# Designing a minibinder against diphosphoinositol-polyphosphate diphosphatase

The starting design is a helical minibinder of 66 residues that lies across strands, loops and a helix of its target, a diphosphoinositol-polyphosphate diphosphatase from Protostomia. All structures and binding effects here are computed, and would need experiments to confirm them.

Target sequence: MVKEKPNSTRIYDEDGYRRRAACLCVRSSDETEILLVTSSRTSDHWVVPGGGVEPNEDSSEAAIREVMEEAGVKGVLGRCLGTFENTERKHRTSVYVLVVTQELDEWEDSKSIGRQRRWVKVEEALELLAEHKPVQCSYVKLLTQSERKVP

Starting binder sequence: QEEEEKEMSEEAKENIAAITAYFGKGTFDYDDPEMRELHAKAFKDLTPKQMVRASKEFIEAQEAAQ

Backbone model:
Amino acid sequence: MVKEKPNSTRIYDEDGYRRRAACLCVRSSDETEILLVTSSRTSDHWVVPGGGVEPNEDSSEAAIREVMEEAGVKGVLGRCLGTFENTERKHRTSVYVLVVTQELDEWEDSKSIGRQRRWVKVEEALELLAEHKPVQCSYVKLLTQSERKVP
Amino acid sequence: QEEEEKEMSEEAKENIAAITAYFGKGTFDYDDPEMRELHAKAFKDLTPKQMVRASKEFIEAQEAAQ
């Protein structure tokens, strides 16, 4: 507030889609549990942490920044699962796997908006996301399919 | 007080190098407690940009070891 931090500096593709980045934060190398956070609007809805890419960062840097800010975790950034379009909302999200090595007790969104985080099994995550975040279900499905596909 | 995106501390540089060398031996286990501890030390004060770089060096070392 005191310093007008332009919180609306967003990066767009040439077709007007906003660039976003997100992480599937996994608890261990077997990737059977992922970390979800509460929605800022509806605290009983769970979502994949992620947000807009800012100037002077690429999508992988944004993914790490967003999970630190929203979920209070750090870890080893792994493979990119791909880029997912939401044609209704007009944004593109690059989604990475992050193996969590550190969970902070307090973080930006926990202090500012009371955002909570929760480890869930992949199967439960699909149920939690299906009704209101169908594109995010695609992130989770690809996580499981990409492992099965790699010999 | 310096906020320049100048340099990581020497301790952080040494810890990242140790992680990279450890992973480059071809032994890798995300669930290894020693690995997690080394990672937490190395990443303690890194910026997101530095964390991406450290992660990329690990992936490159693992690929080269195969």

The binder's second helix and the loop before it rest on the target's strands, around Val76, Val99 and Thr101. Its third helix meets the target helix running through Ser60, Glu61, Ile64 and Met68. Each candidate carries mutations in the binder and is compared with the reference, the best design so far.

## The third helix and the loop

Lysine in place of Met51 is predicted to bind worse than the starting design. The methionine, in the third helix, nestles against target Ile64 and Met68, whereas the lysine candidate has no reliable pose. A charged tip probably suits this hydrophobic patch poorly.

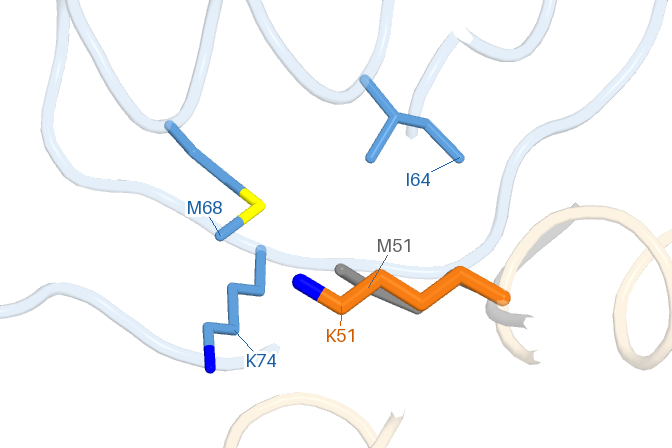
Lysine in place of Met51, overlaid on the earlier pose near target Ile64, Met68 and Lys74, with the old side chain gray, the new one orange and target residues blue. Throughout, dashed lines are the polar contacts of just the one model drawn; some don't hold up in repeat predictions, and the text doesn't count them.

With valine in place of Tyr30, the candidate ranks level with the reference. Both side chains reach from the loop to target Ser29 and Val99, so a small hydrophobic group seems sufficient here. Tyrosine stays.

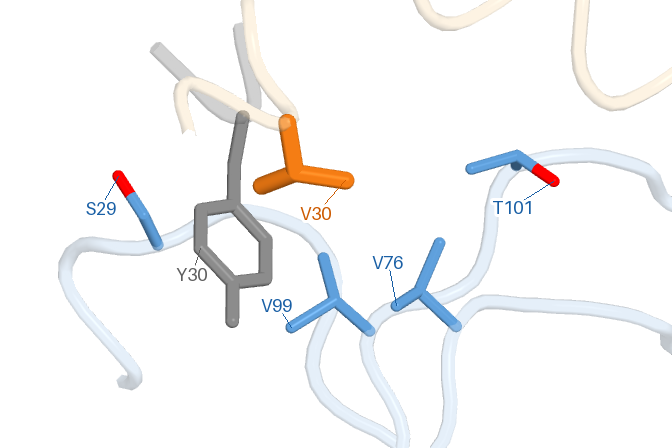
Valine in place of Tyr30, beside target Ser29, Val76, Val99 and Thr101.

Lysine in place of Pro48 leaves predicted binding about the same. In the third helix, proline touches target Ile64 and Arg65; lysine instead meets Met68 and forms salt bridges with Glu69 and Glu108. The binder shifts, gaining contacts along the target's Lys74 to Val76 strand but losing some packing on Glu61 and Ile64. Gains and losses may cancel, and proline is retained.

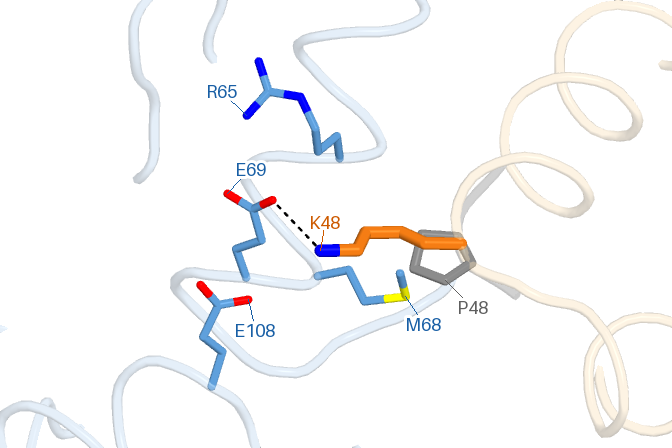
Lysine in place of Pro48, with the old binder overlaid on the new pose, near target Arg65, Met68, Glu69 and Glu108.

## Polar contacts of the second and third helices

Glutamate in place of Arg36 scores below the reference. From the second helix, arginine hydrogen-bonds to the backbone of target Arg27 and Val100. Glutamate cannot donate such bonds, and no dependable pose emerges.

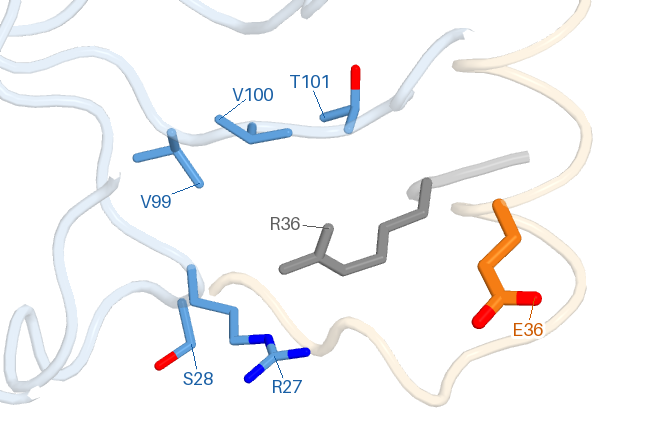
Glutamate in place of Arg36, near target Arg27, Ser28, Val100 and Thr101.

Glutamate in place of Val52 makes little difference to the ranking and is not adopted. This third-helix valine lies against target Ser60, Glu61 and Ile64. Glutamate still touches Glu61, but brings its negative charge close to both that residue and Asp58. The pose shifts: binder Tyr30 and Arg36 lose contacts while Phe23 and Phe28 find new hydrophobic ones, perhaps compensating.

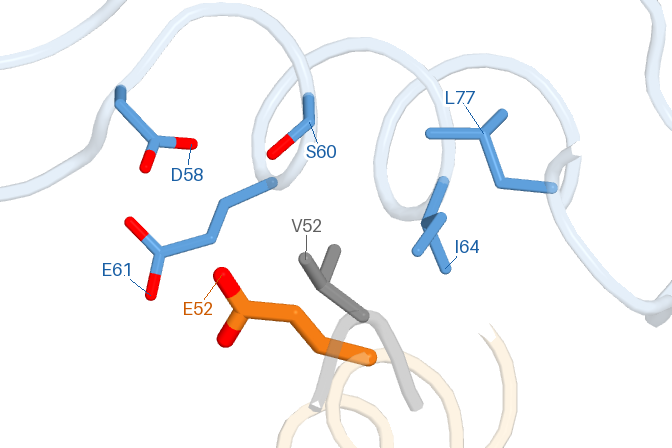
Glutamate in place of Val52, among target Asp58, Ser60, Glu61 and Ile64.

Aspartate in place of Arg36 is predicted to impair binding. As with glutamate, a well-defined pose is lacking. Backbone carbonyl oxygens, the likely partners of the arginine, would favor a positive group over either acid.

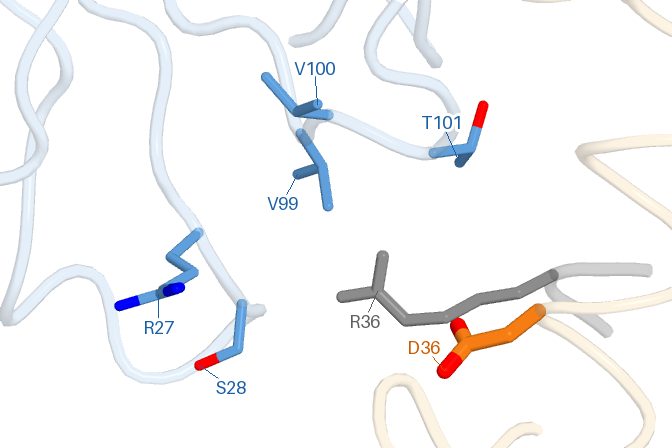
Aspartate in place of Arg36, near target Arg27, Ser28, Val100 and Thr101.

## The strand surface and its neighbors

Phenylalanine in place of Tyr30, together with arginine in place of Gln62, ranks higher and becomes the reference. Without its hydroxyl, the loop's ring trades target Ser29 for Thr101 and keeps Val99. In the third helix, where glutamine had no lasting contact, arginine reaches target Lys149 and Val150. Either mutation, or both, could account for the gain.

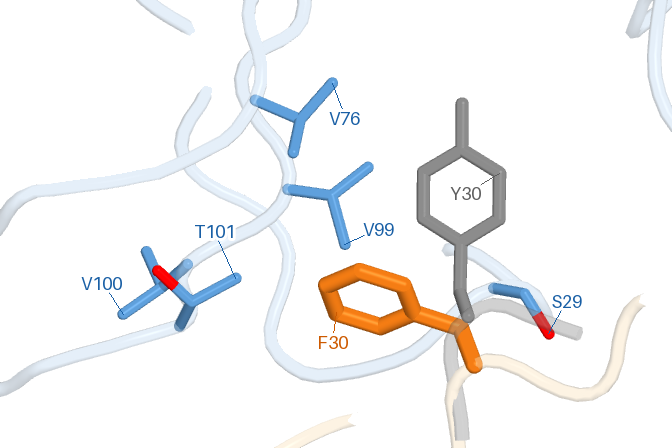
Phenylalanine in place of Tyr30, beside target Ser29, Val76, Val99 and Thr101.

Valine in place of Phe30, combined with isoleucine in place of Ser55, ranks lower. The pose becomes uncertain. The mutations remove a ring resting on target Val99 and Thr101, and a third-helix serine that touches Val76 and Leu77 and hydrogen-bonds to the Leu77 backbone. Valine was tolerated earlier, which casts suspicion on the bulkier, nonpolar isoleucine, but the background differs and the effects cannot be separated.

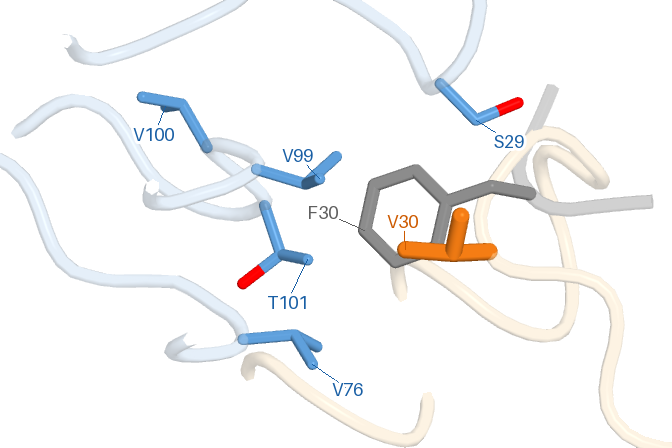
Valine in place of Phe30, near target Val76, Val99 and Thr101.

Proline in place of Met51 is predicted to bind far worse. Methionine contacts target Ile64 and Lys74 in this reference, while the proline candidate cannot be placed with confidence. Like lysine, proline lacks a long, fully nonpolar side chain, and it may also distort the helix.

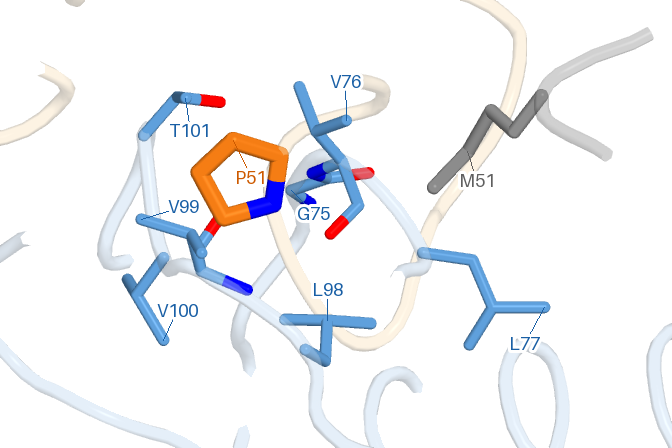
Proline in place of Met51, overlaid on the earlier pose, with target Gly75 to Leu77 and Leu98 to Thr101.

## Charged positions across the binder

Lysine in place of Arg36 scores about even with the reference, so arginine remains. The hydrogen bonds to the target backbone at Arg27 and Val100 give way to a glancing contact with Thr101, and binder Arg62 loses target Val150. Set beside the two acids, this suggests that positive charge matters more than those particular bonds.

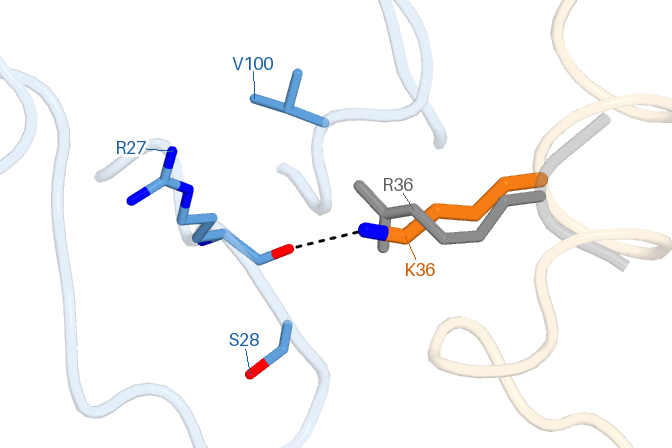
Lysine in place of Arg36, near target Arg27, Ser28 and Val100.

Arginine in place of Lys49 is predicted to improve binding greatly, giving a new reference. From the third helix, both residues hydrogen-bond to the backbone of target Asn56 and lie against Glu61, forming a salt bridge with it. Binder Pro48 now touches Glu61 too. Arginine's broad guanidinium group may bridge the two partners better, though such similar contacts hardly explain so large a gain.

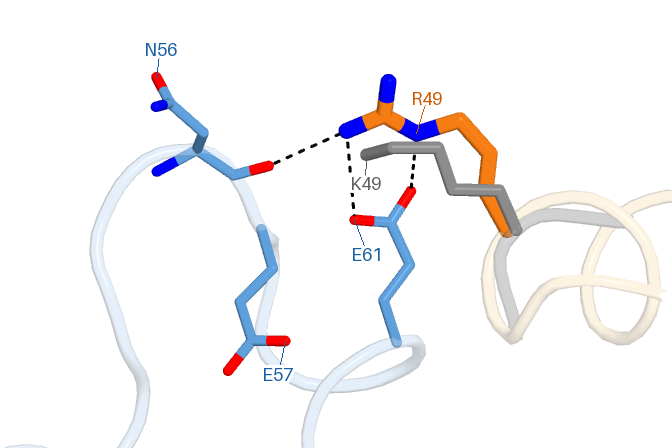
Arginine in place of Lys49, beside target Asn56, Glu57 and Glu61.

With lysine in place of Glu4, the candidate scores far below the reference. Neither residue, in the binder's N-terminal loop, makes sustained contact with the target. The pose nevertheless moves, parting binder Ala40 from target Gln102 and binder Met51 from target Met68. Why this remote charge reversal matters is unclear.

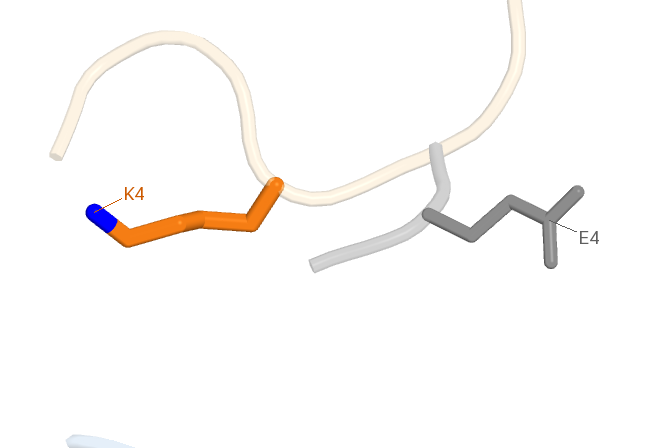
Lysine in place of Glu4, with the old binder overlaid on the new pose and no target residue near enough to draw.

## Side-chain size along the helices

Tyrosine in place of Ile59 ranks much lower. The third-helix isoleucine leans on target Val76, but tyrosine finds no stable partner. Its larger, rigid ring may fit this spot less well.

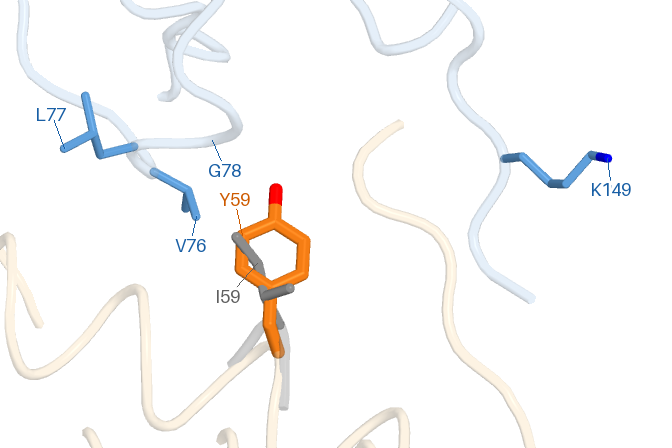
Tyrosine in place of Ile59, near target Val76, Leu77, Gly78 and Lys149.

Serine in place of Val52 is predicted to bind better and is carried into the reference. Valine's packing against target Ser60 and Glu61 is exchanged for a hydrogen bond to Ser60. Binder Phe23 also gains target Val76, and binder His39 gains Gly75 and Val76. A small hydroxyl seems to suit this polar spot, offering a bond without glutamate's like charge.

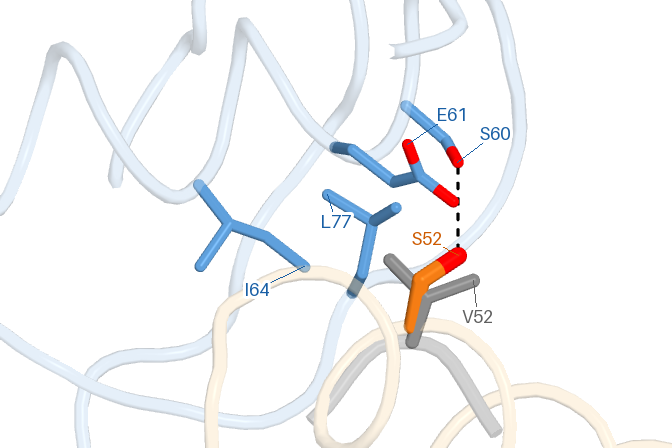
Serine in place of Val52, among target Ser60, Glu61, Ile64 and Leu77.

Tryptophan in place of Arg36 is predicted to impair binding severely. Arginine here touches target Thr101 and hydrogen-bonds to the backbone of Val100 and Thr101. Tryptophan keeps only the packing, and binder Phe30 loses Thr101. Since lysine was tolerated without backbone bonds, lost charge or added bulk is the likelier cause.

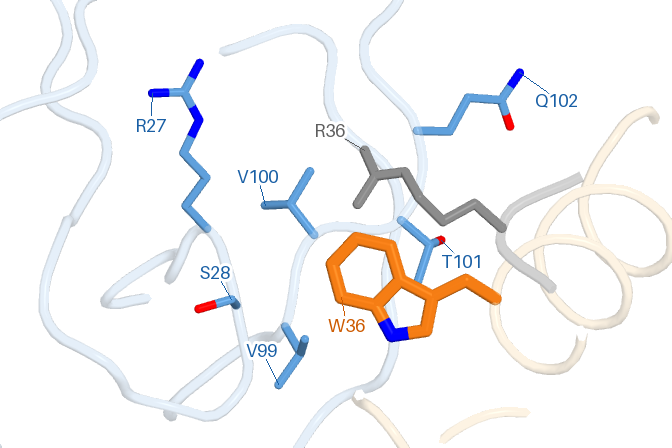
Tryptophan in place of Arg36, near target Arg27, Val100, Thr101 and Gln102.

Tryptophan in place of Phe43 ranks far below the reference. In the second helix, phenylalanine hydrogen-bonds through its backbone to target Lys74; tryptophan instead lies on Gly75 and bonds to its backbone. Meanwhile binder Phe23 loses target Val76, and binder Arg36 and His39 lose hydrogen bonds to Thr101. The larger ring apparently gains locally at its neighbors' expense.

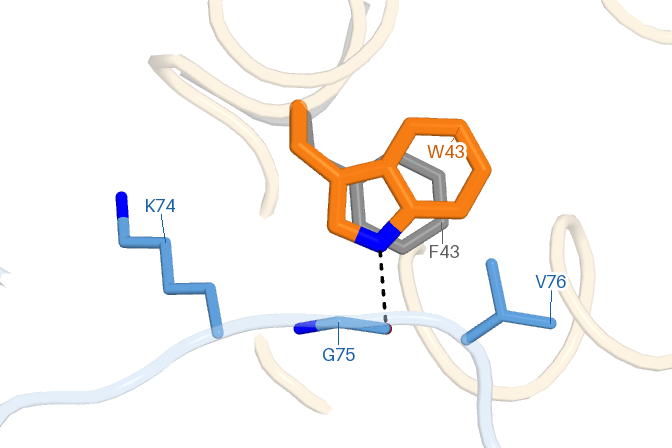
Tryptophan in place of Phe43, beside target Lys74, Gly75 and Val76.

Tyrosine in place of Ile59, now in the Ser52 background, is predicted to bind worse. Isoleucine rests on target Pro151 in this reference, while tyrosine reaches Val76 and Gly78. The ring thus ranks lower with or without contacts, suggesting that the compact, branched side chain fits better.

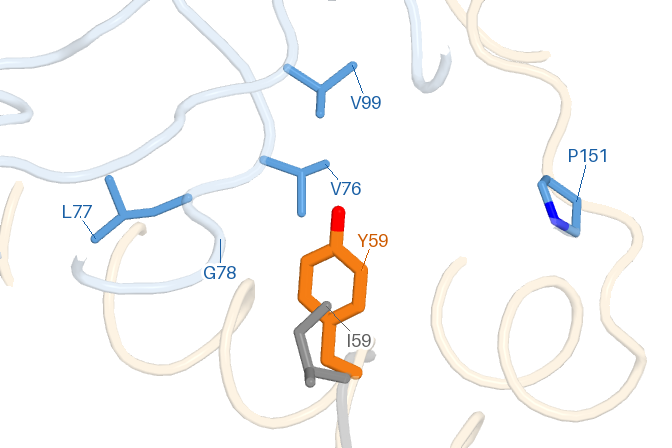
Tyrosine in place of Ile59, near target Val76, Gly78, Val99 and Pro151.

## The assembled interface

The best design carries Phe30, Arg49, Ser52 and Arg62. It ranks far above the start, and its interface is predicted with confidence.

Final binder sequence: QEEEEKEMSEEAKENIAAITAYFGKGTFDFDDPEMRELHAKAFKDLTPRQMSRASKEFIEAREAAQ

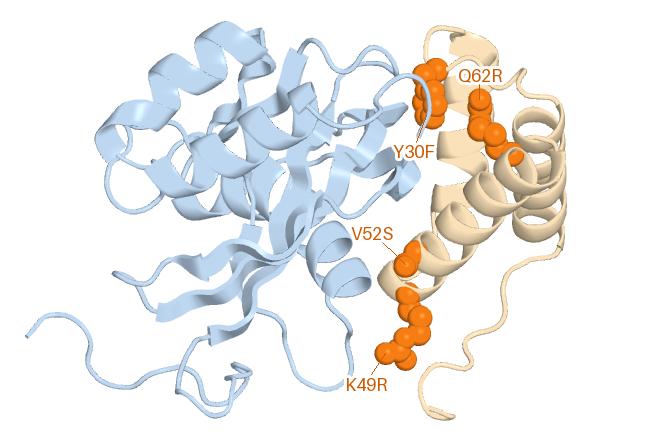
The whole final complex, with the target pale blue, the binder pale orange and side chains that differ from the start as orange spheres.

Against the target's helix, the predictions favor arginine at binder position 49 for Glu61 and the Asn56 backbone, serine at 52 for Ser60, and a long nonpolar methionine at 51 for Ile64 and Met68.

Across the strands, they favor hydrophobic cover of target Val76 and Val99, supplied by binder Phe23, Phe30 and Phe58, and a positive side chain at 36 near target Val100 and Thr101. Binder His39, Phe43 and Ser55 add hydrogen bonds, while Ile59 and Arg62 reach target Pro151 and Val150. Phe30 and Arg62 are supported only as a pair.

The predictions argue against acids or tryptophan at binder position 36, lysine or proline at 51, tryptophan at 43, tyrosine at 59 and lysine at 4. They favor new contacts that leave the surrounding interface intact.